# Editing an antibody against a NIPSNAP family protein

The target is a NIPSNAP family containing protein: MKTIQLRTYTIVDGEFDAFLEWWKEWMPRVRAAAGFGIEFAYAVRESNQFVWAVSIEGDEAAFLELESTYMASEGRAEAFAGVPQRVAVSKVGFVEALA

The starting antibody Fv, with heavy (HC) and light (LC) chains each numbered sequentially: VH: QVQLVQSGAEVKKPGASVKLSCKASGFTFTSSNISWVRQAPGQGLEWMGEISTDEDAANYAQKFQGRVTITADTSTSTAYMELSSLRSEDTAVYYCARVDHIVTVIGGISIYSYIDSWGQGTLVTVSS VL: DIQMTQSPSSLSASVGDKVTITCHASQGISDDLAWYQQKPGKAPKPLIYAASNLASGVPSRFSGGGSGADYTLTISSLQPEDFATYYCQQGYNDAYTFGQGTKVEIK

Modelled complex:
Amino acid sequence: MKTIQLRTYTIVDGEFDAFLEWWKEWMPRVRAAAGFGIEFAYAVRESNQFVWAVSIEGDEAAFLELESTYMASEGRAEAFAGVPQRVAVSKVGFVEALA
Amino acid sequence: QVQLVQSGAEVKKPGASVKLSCKASGFTFTSSNISWVRQAPGQGLEWMGEISTDEDAANYAQKFQGRVTITADTSTSTAYMELSSLRSEDTAVYYCARVDHIVTVIGGISIYSYIDSWGQGTLVTVSS
Amino acid sequence: DIQMTQSPSSLSASVGDKVTITCHASQGISDDLAWYQQKPGKAPKPLIYAASNLASGVPSRFSGGGSGADYTLTISSLQPEDFATYYCQQGYNDAYTFGQGTKVEIK
Repeated sequence: MKTIQLRTYTIVDGEFDAFLEWWKEWMPRVRAAAGFGIEFAYAVRESNQFVWAVSIEGDEAAFLELESTYMASEGRAEAFAGVPQRVAVSKVGFVEALA
Repeated sequence: QVQLVQSGAEVKKPGASVKLSCKASGFTFTSSNISWVRQAPGQGLEWMGEISTDEDAANYAQKFQGRVTITADTSTSTAYMELSSLRSEDTAVYYCARVDHIVTVIGGISIYSYIDSWGQGTLVTVSS
Repeated sequence: DIQMTQSPSSLSASVGDKVTITCHASQGISDDLAWYQQKPGKAPKPLIYAASNLASGVPSRFSGGGSGADYTLTISSLQPEDFATYYCQQGYNDAYTFGQGTKVEIK
């Protein structure tokens, strides 16, 4: 069983390229080290949006528990150390993959 | 059981600041956004802003930009709202609220936002 | 900002009446509309999300409809506990807004 969370960000005006550089440097390996997979990641430049999805093998309760551990992890803290806030709004929800 | 428990009533003088707290329990704090909504006596609901707790990202209504600061502490599952330069018009009940995002596939993928749980409210009175 | 205008601002009705409240958005909001019920001295509670879906525990006499910029809340047979103020709220953009409210009073 795979649980997938869709993540939709609006990025702070003028911060898009810096956000992408930081995301590419940190998120794939920090998420993987925490036990998440990344299903896809898309930059939507015309609207300053970044849309991506993370996953685990397990149910929604297992996902939320692992996410709670990840949010308190040293790896996440290191990734965000000294990083200015570049995400203006985050909207997340669980989805089902059909393809 | 989802709960949002807010700090107690405040009485402030014009020009002061107030910082309210909202302690969350019964859900994964970083899986939801926390909004702040106020209601002046006899008036309607007014959205002030919200924090995306997973990204520590605050977004404010234009009316409050520059006077409001919304923060969260994930280690204590607590959101905060600070409003500065208080005026008598800021007398209101202030609610924190959990925003849920519902993903549907009707006509494509859509993300809808609604407030599924509200705190008990905190009365802030601004008077000289 | 997307402005939300409710109609009527108040109404008087009897138990058993059908009540319809409308909410107009200043632009299309793609069904990203919620309805809340508030009684005096209490926090609001959710009724409808995504224009037409009942929130958990909400009686089936409540229904939501509409699309684009125009939405409705209907109470098919008003009950004593339904006398309250009702608010719509758009969530379409990143800056949510509420309608001004509709007070439903006992006649």

All structures and binding outcomes here are computational estimates, and none has been measured.

## CDR-H3, CDR-H2 and CDR-L3

What does HC I106V do in CDR-H3?

Prediction: The edit is about neutral. Neither side chain keeps a steady hold on the target, so losing a methyl group probably matters little. Elsewhere, LC D94 loses its hydrogen bond to target T10. The starting design remains the parent sequence.

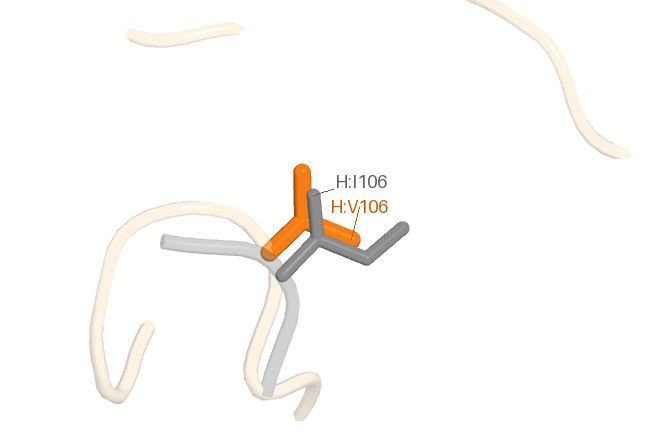
HC I106V, with no target residue near enough to draw; close-ups show old side chains in gray, new ones in orange and target residues in blue. In every panel, a dashed line is a polar contact in that particular model; the text follows the consensus of the predictions, so the two can differ.

How does HC A57H fare in CDR-H2?

Prediction: It is strongly deleterious and is dropped. The alanine rests against target V87 and A88, while the mutant cannot be placed reliably. A ring may be too bulky here.

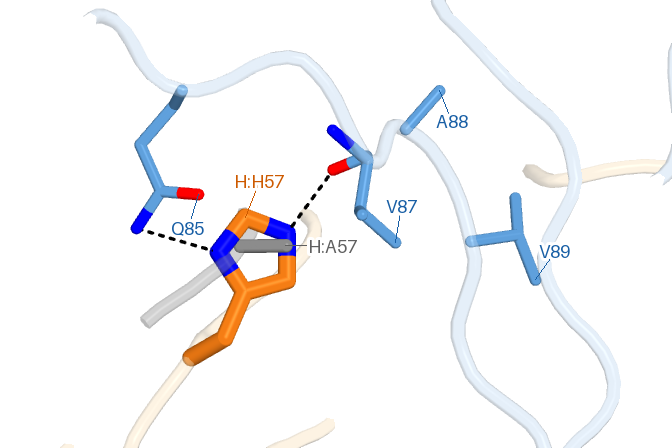
HC A57H beside target Q85, V87, A88 and V89.

What about HC I109E/LC D94M, in CDR-H3 and CDR-L3?

Prediction: By the model, this mutant is far less likely to bind, and the parent sequence stays. HC I109 only grazes target L6, but LC D94 hydrogen-bonds to target T10, lies against V89 and forms a salt bridge with K91. The mutant's placement is uncertain. Losing the aspartate's charge is a plausible cause, though neither edit is tested alone.

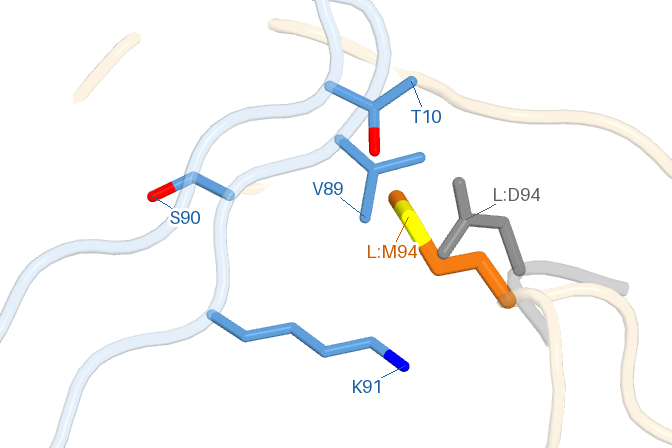
LC D94M, overlaid on the earlier pose, with target T10, V89, S90 and K91.

## CDR-H2 and its surroundings

Does HC E55D change the picture?

Prediction: The edit is deleterious and is set aside. The glutamate forms a salt bridge with target R7, hydrogen-bonds to Y9, fits against Y9, V87 and S90, and makes a backbone hydrogen bond to Q85. The mutant has no dependable pose. Aspartate keeps the charge but may offer too little carbon surface.

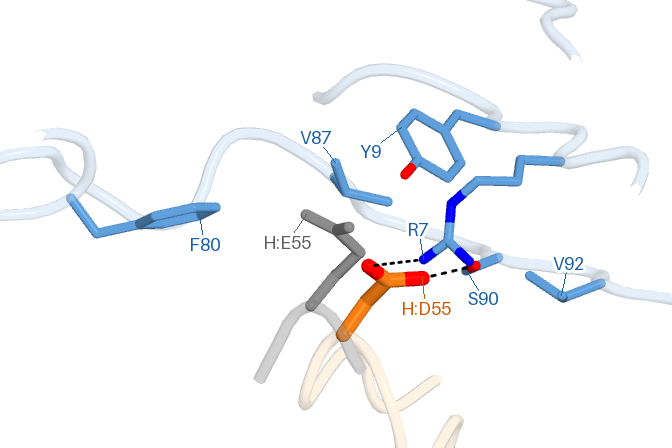
HC E55D among target R7, Y9, F80, V87 and S90.

What happens with HC N59K?

Prediction: Binding becomes much less likely in the model, so the asparagine stays. It lies against target V89, and the lysine mutant finds no clear placement. A positive charge may be unwelcome beside that nonpolar side chain.

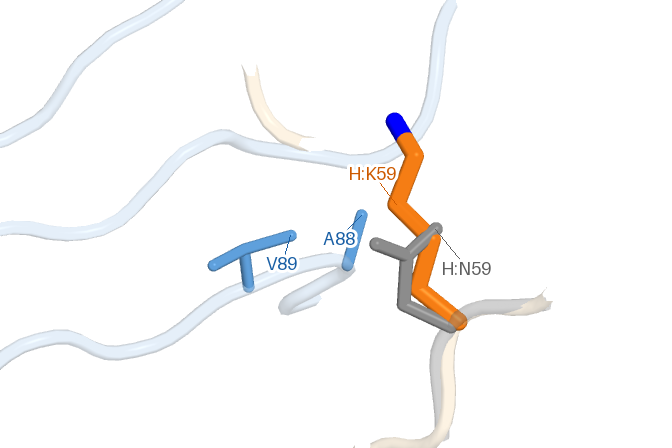
HC N59K next to target A88 and V89.

And HC A57R?

Prediction: This edit is strongly deleterious and is discarded. Alanine's fit against target V87 and A88 gives way to an uncertain pose, as with histidine. Both results suggest little room for a large polar residue.

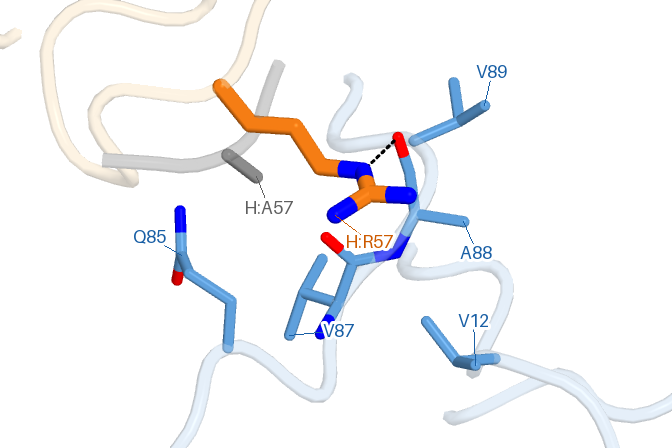
HC A57R near target Q85, V87, A88 and V89.

Where does HC E55L lead?

Prediction: The mutant is more likely to bind, by the model, and becomes the parent sequence. Leucine gives up the salt bridge with target R7, the hydrogen bond to Y9 and the contact with S90. It still meets Y9 and V87, keeps the backbone bond to Q85 and now reaches F80. This pocket seems to value hydrophobic packing over charge. Elsewhere, HC V103 gains contact with target L6, and LC N93 a backbone hydrogen bond to target K91.

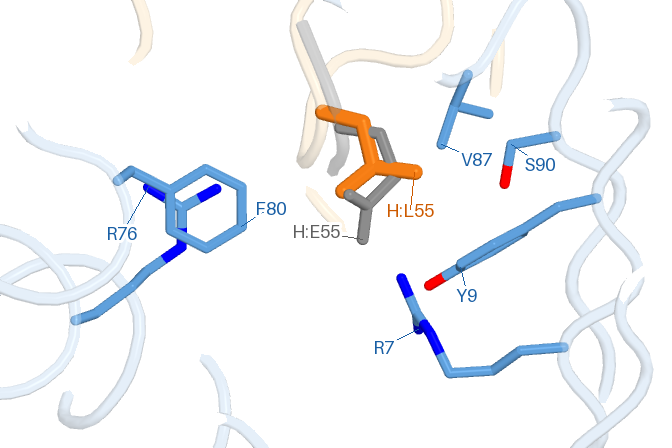
HC E55L with target R7, Y9, F80 and V87.

What comes of HC D54E/I109N?

Prediction: The pair is beneficial, and both edits are carried forward. Like the aspartate, HC E54 pairs with target R7, leans on M71, makes a backbone hydrogen bond to R76 and sits near the like-charged E67. The longer acid also forms a salt bridge with target R31. HC N109 loses the isoleucine's faint touch on target L6, while HC I111 leaves target T8 and the LC N93 bond disappears. The new salt bridge could explain the gain, but the edits are not separated.

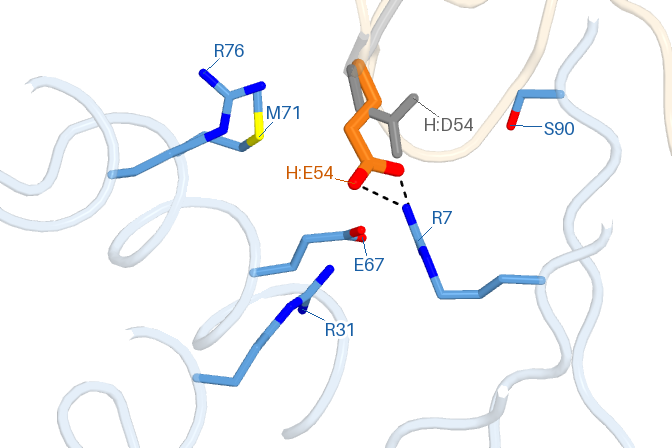
HC D54E with target R7, R31, E67, M71 and R76.

## CDR-H1 and CDR-H2

How does HC S31G do in CDR-H1?

Prediction: It is strongly deleterious and is left out. Serine only brushes target L64 and E67, and glycine makes no lasting contact. That hardly explains so large an effect; glycine may loosen the loop.

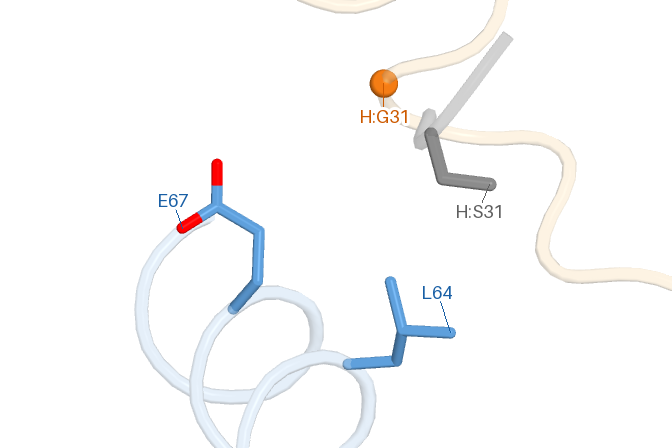
HC S31G near target L64 and E67.

What is the effect of HC N59W?

Prediction: The edit is beneficial and joins the parent sequence. Asparagine meets only target V89, whereas tryptophan covers V89 and S90. Given the lysine result, this stretch of strand appears to suit a broad, uncharged surface rather than simply a longer residue.

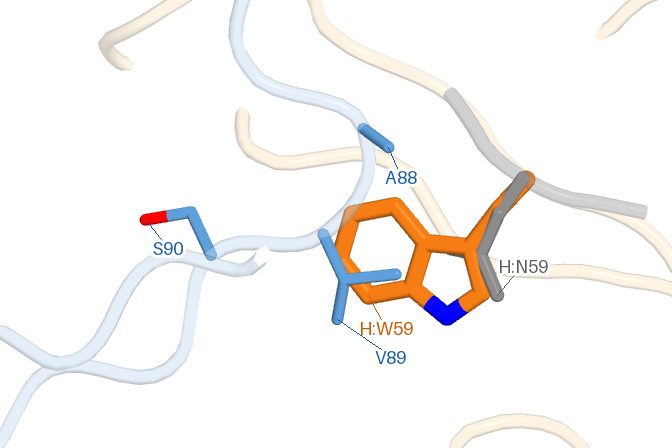
HC N59W beside target A88, V89 and S90.

How about HC L55R?

Prediction: The model finds this mutant far less likely to bind, so leucine is kept. It nestles among target Y9, F80 and V87, while the arginine mutant has no reliable pose. Arginine would probably push a positive charge into a largely hydrophobic pocket near target R7.

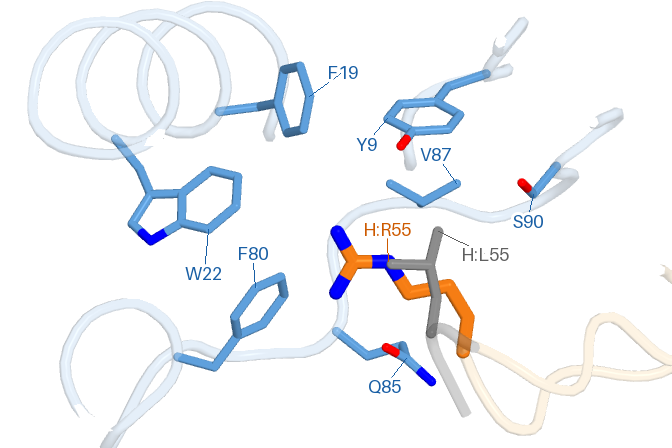
HC L55R among target Y9, F19, W22, F80 and V87.

What does HC N33A do in CDR-H1?

Prediction: It is deleterious, and the parent sequence is unchanged. Asparagine hydrogen-bonds to the backbone of target S90. Alanine has no polar side chain to do so and loses steady contact, which likely accounts for the drop.

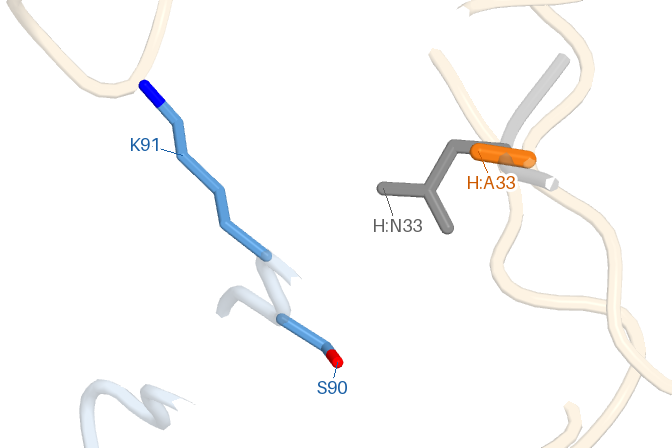
HC N33A next to target S90 and K91.

## CDR-H3 and CDR-H1

How does HC V103F turn out in CDR-H3?

Prediction: Binding is more likely by the model, and the edit is adopted. Valine touches target L6 and V95; phenylalanine keeps both and also lies against G93. Glycine's lack of a side chain probably leaves room for the flat ring. Meanwhile, LC D94 regains its salt bridge with target K91, and HC I111 loses contact with that lysine.

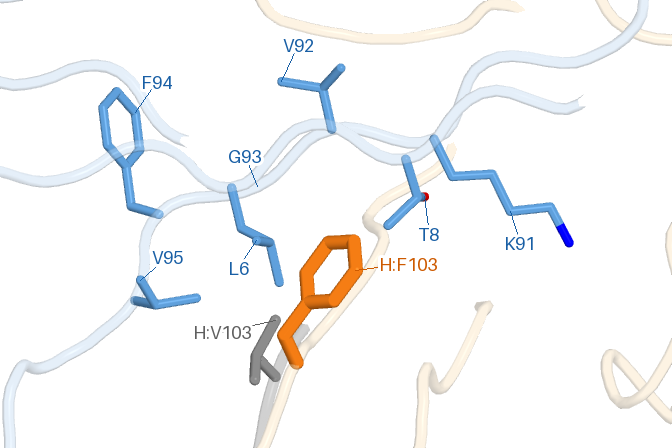
HC V103F with target L6, G93 and V95.

What does HC S31G do in this parent sequence?

Prediction: It is deleterious, though less sharply than before, and is not kept. Serine's light contact with target L64 and E67 gives way to a glancing one with V92, and HC A57 slips off target Q85. Again, loop flexibility may matter more than direct contacts.

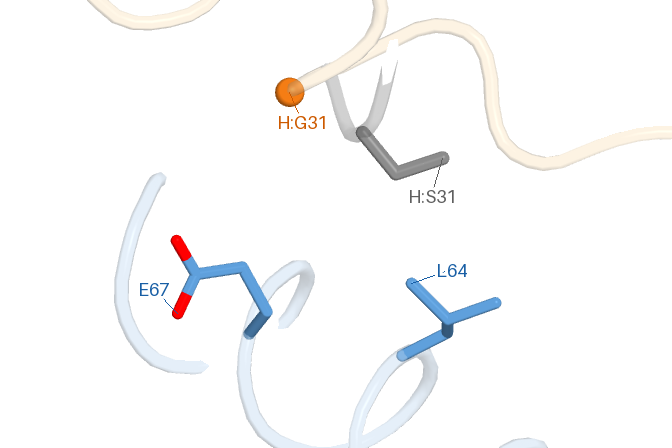
HC S31G alongside target L64 and E67.

What follows from HC N33R?

Prediction: This edit is strongly deleterious, so asparagine remains. Its hydrogen bond to the target S90 backbone has no clear replacement, since the mutant's pose is uncertain. Together with the alanine result, this suggests a need for a compact polar group, with arginine too long or too positive near target K91.

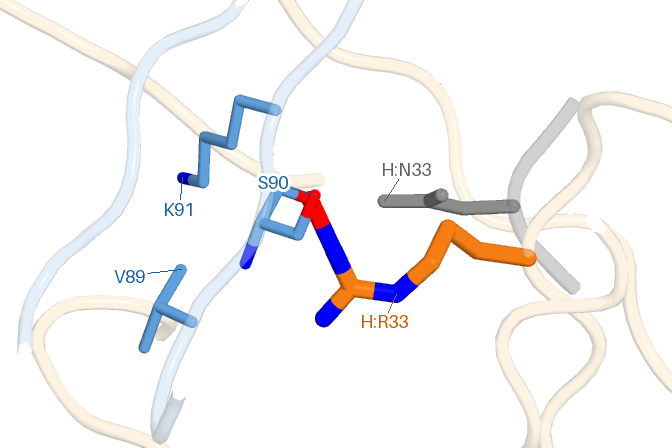
HC N33R near target V89, S90 and K91.

And HC T30S/F103R?

Prediction: The mutant is less likely to bind, by the model, and neither edit is kept. Threonine rests on target M71, which serine only skims. Arginine trades the ring's contacts with target L6, G93 and V95 for faint ones with F94 and E96. HC T28 also leaves target L64, and HC A57 leaves target Q85. In return, HC S31 meets and hydrogen-bonds to target E67, and LC N93 recovers its backbone bond to target K91. These gains apparently cannot offset the lost packing, though neither edit can be blamed alone.

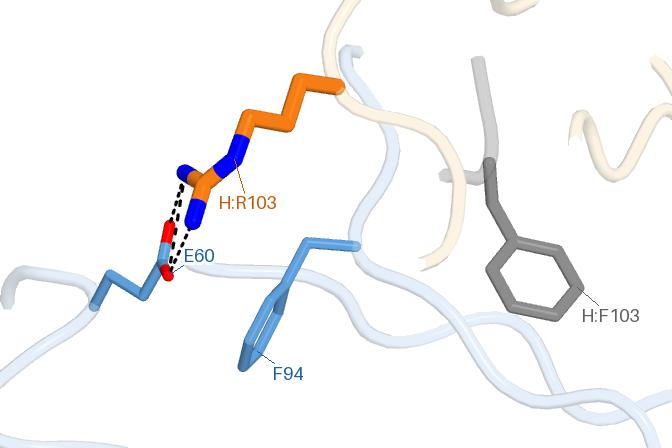
HC F103R, with the earlier binder overlaid on the new pose, near target E60 and F94.

## The whole interface

The best design carries HC D54E/E55L/N59W/V103F/I109N and is predicted to be far more likely to bind than the start, with a confidently modelled interface.

Its sequence: VH: QVQLVQSGAEVKKPGASVKLSCKASGFTFTSSNISWVRQAPGQGLEWMGEISTELDAAWYAQKFQGRVTITADTSTSTAYMELSSLRSEDTAVYYCARVDHIFTVIGGNSIYSYIDSWGQGTLVTVSS VL: DIQMTQSPSSLSASVGDKVTITCHASQGISDDLAWYQQKPGKAPKPLIYAASNLASGVPSRFSGGGSGADYTLTISSLQPEDFATYYCQQGYNDAYTFGQGTKVEIK

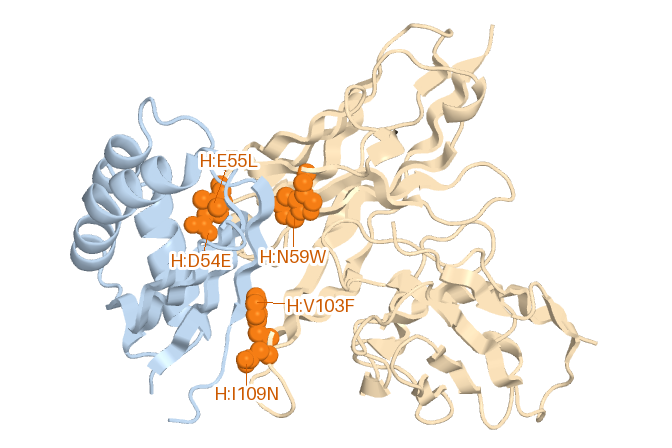
The final complex, with the target in pale blue, the binder in pale orange and the changed side chains as orange spheres.

The predictions favor hydrophobic side chains at three sites: leucine at HC 55 among target Y9, F80 and V87; tryptophan at HC 59 over target V89 and S90; and phenylalanine at HC 103 across target L6, G93 and V95.

Around these, they favor asparagine at HC 33 for the target S90 backbone, alanine at HC 57 and serine at HC 31. Glutamate at HC 54 facing target R7 and R31, aspartate at LC 94 facing target K91, and threonine at HC 30 against target M71 also look useful, although the evidence comes from paired edits.

The predictions argue against glycine at HC 31, alanine at HC 33, aspartate at HC 55 and bulky polar residues at HC 57. Above all, they disfavor adding positive charge at this interface: every mutant that introduces lysine or arginine is predicted to be less likely to bind.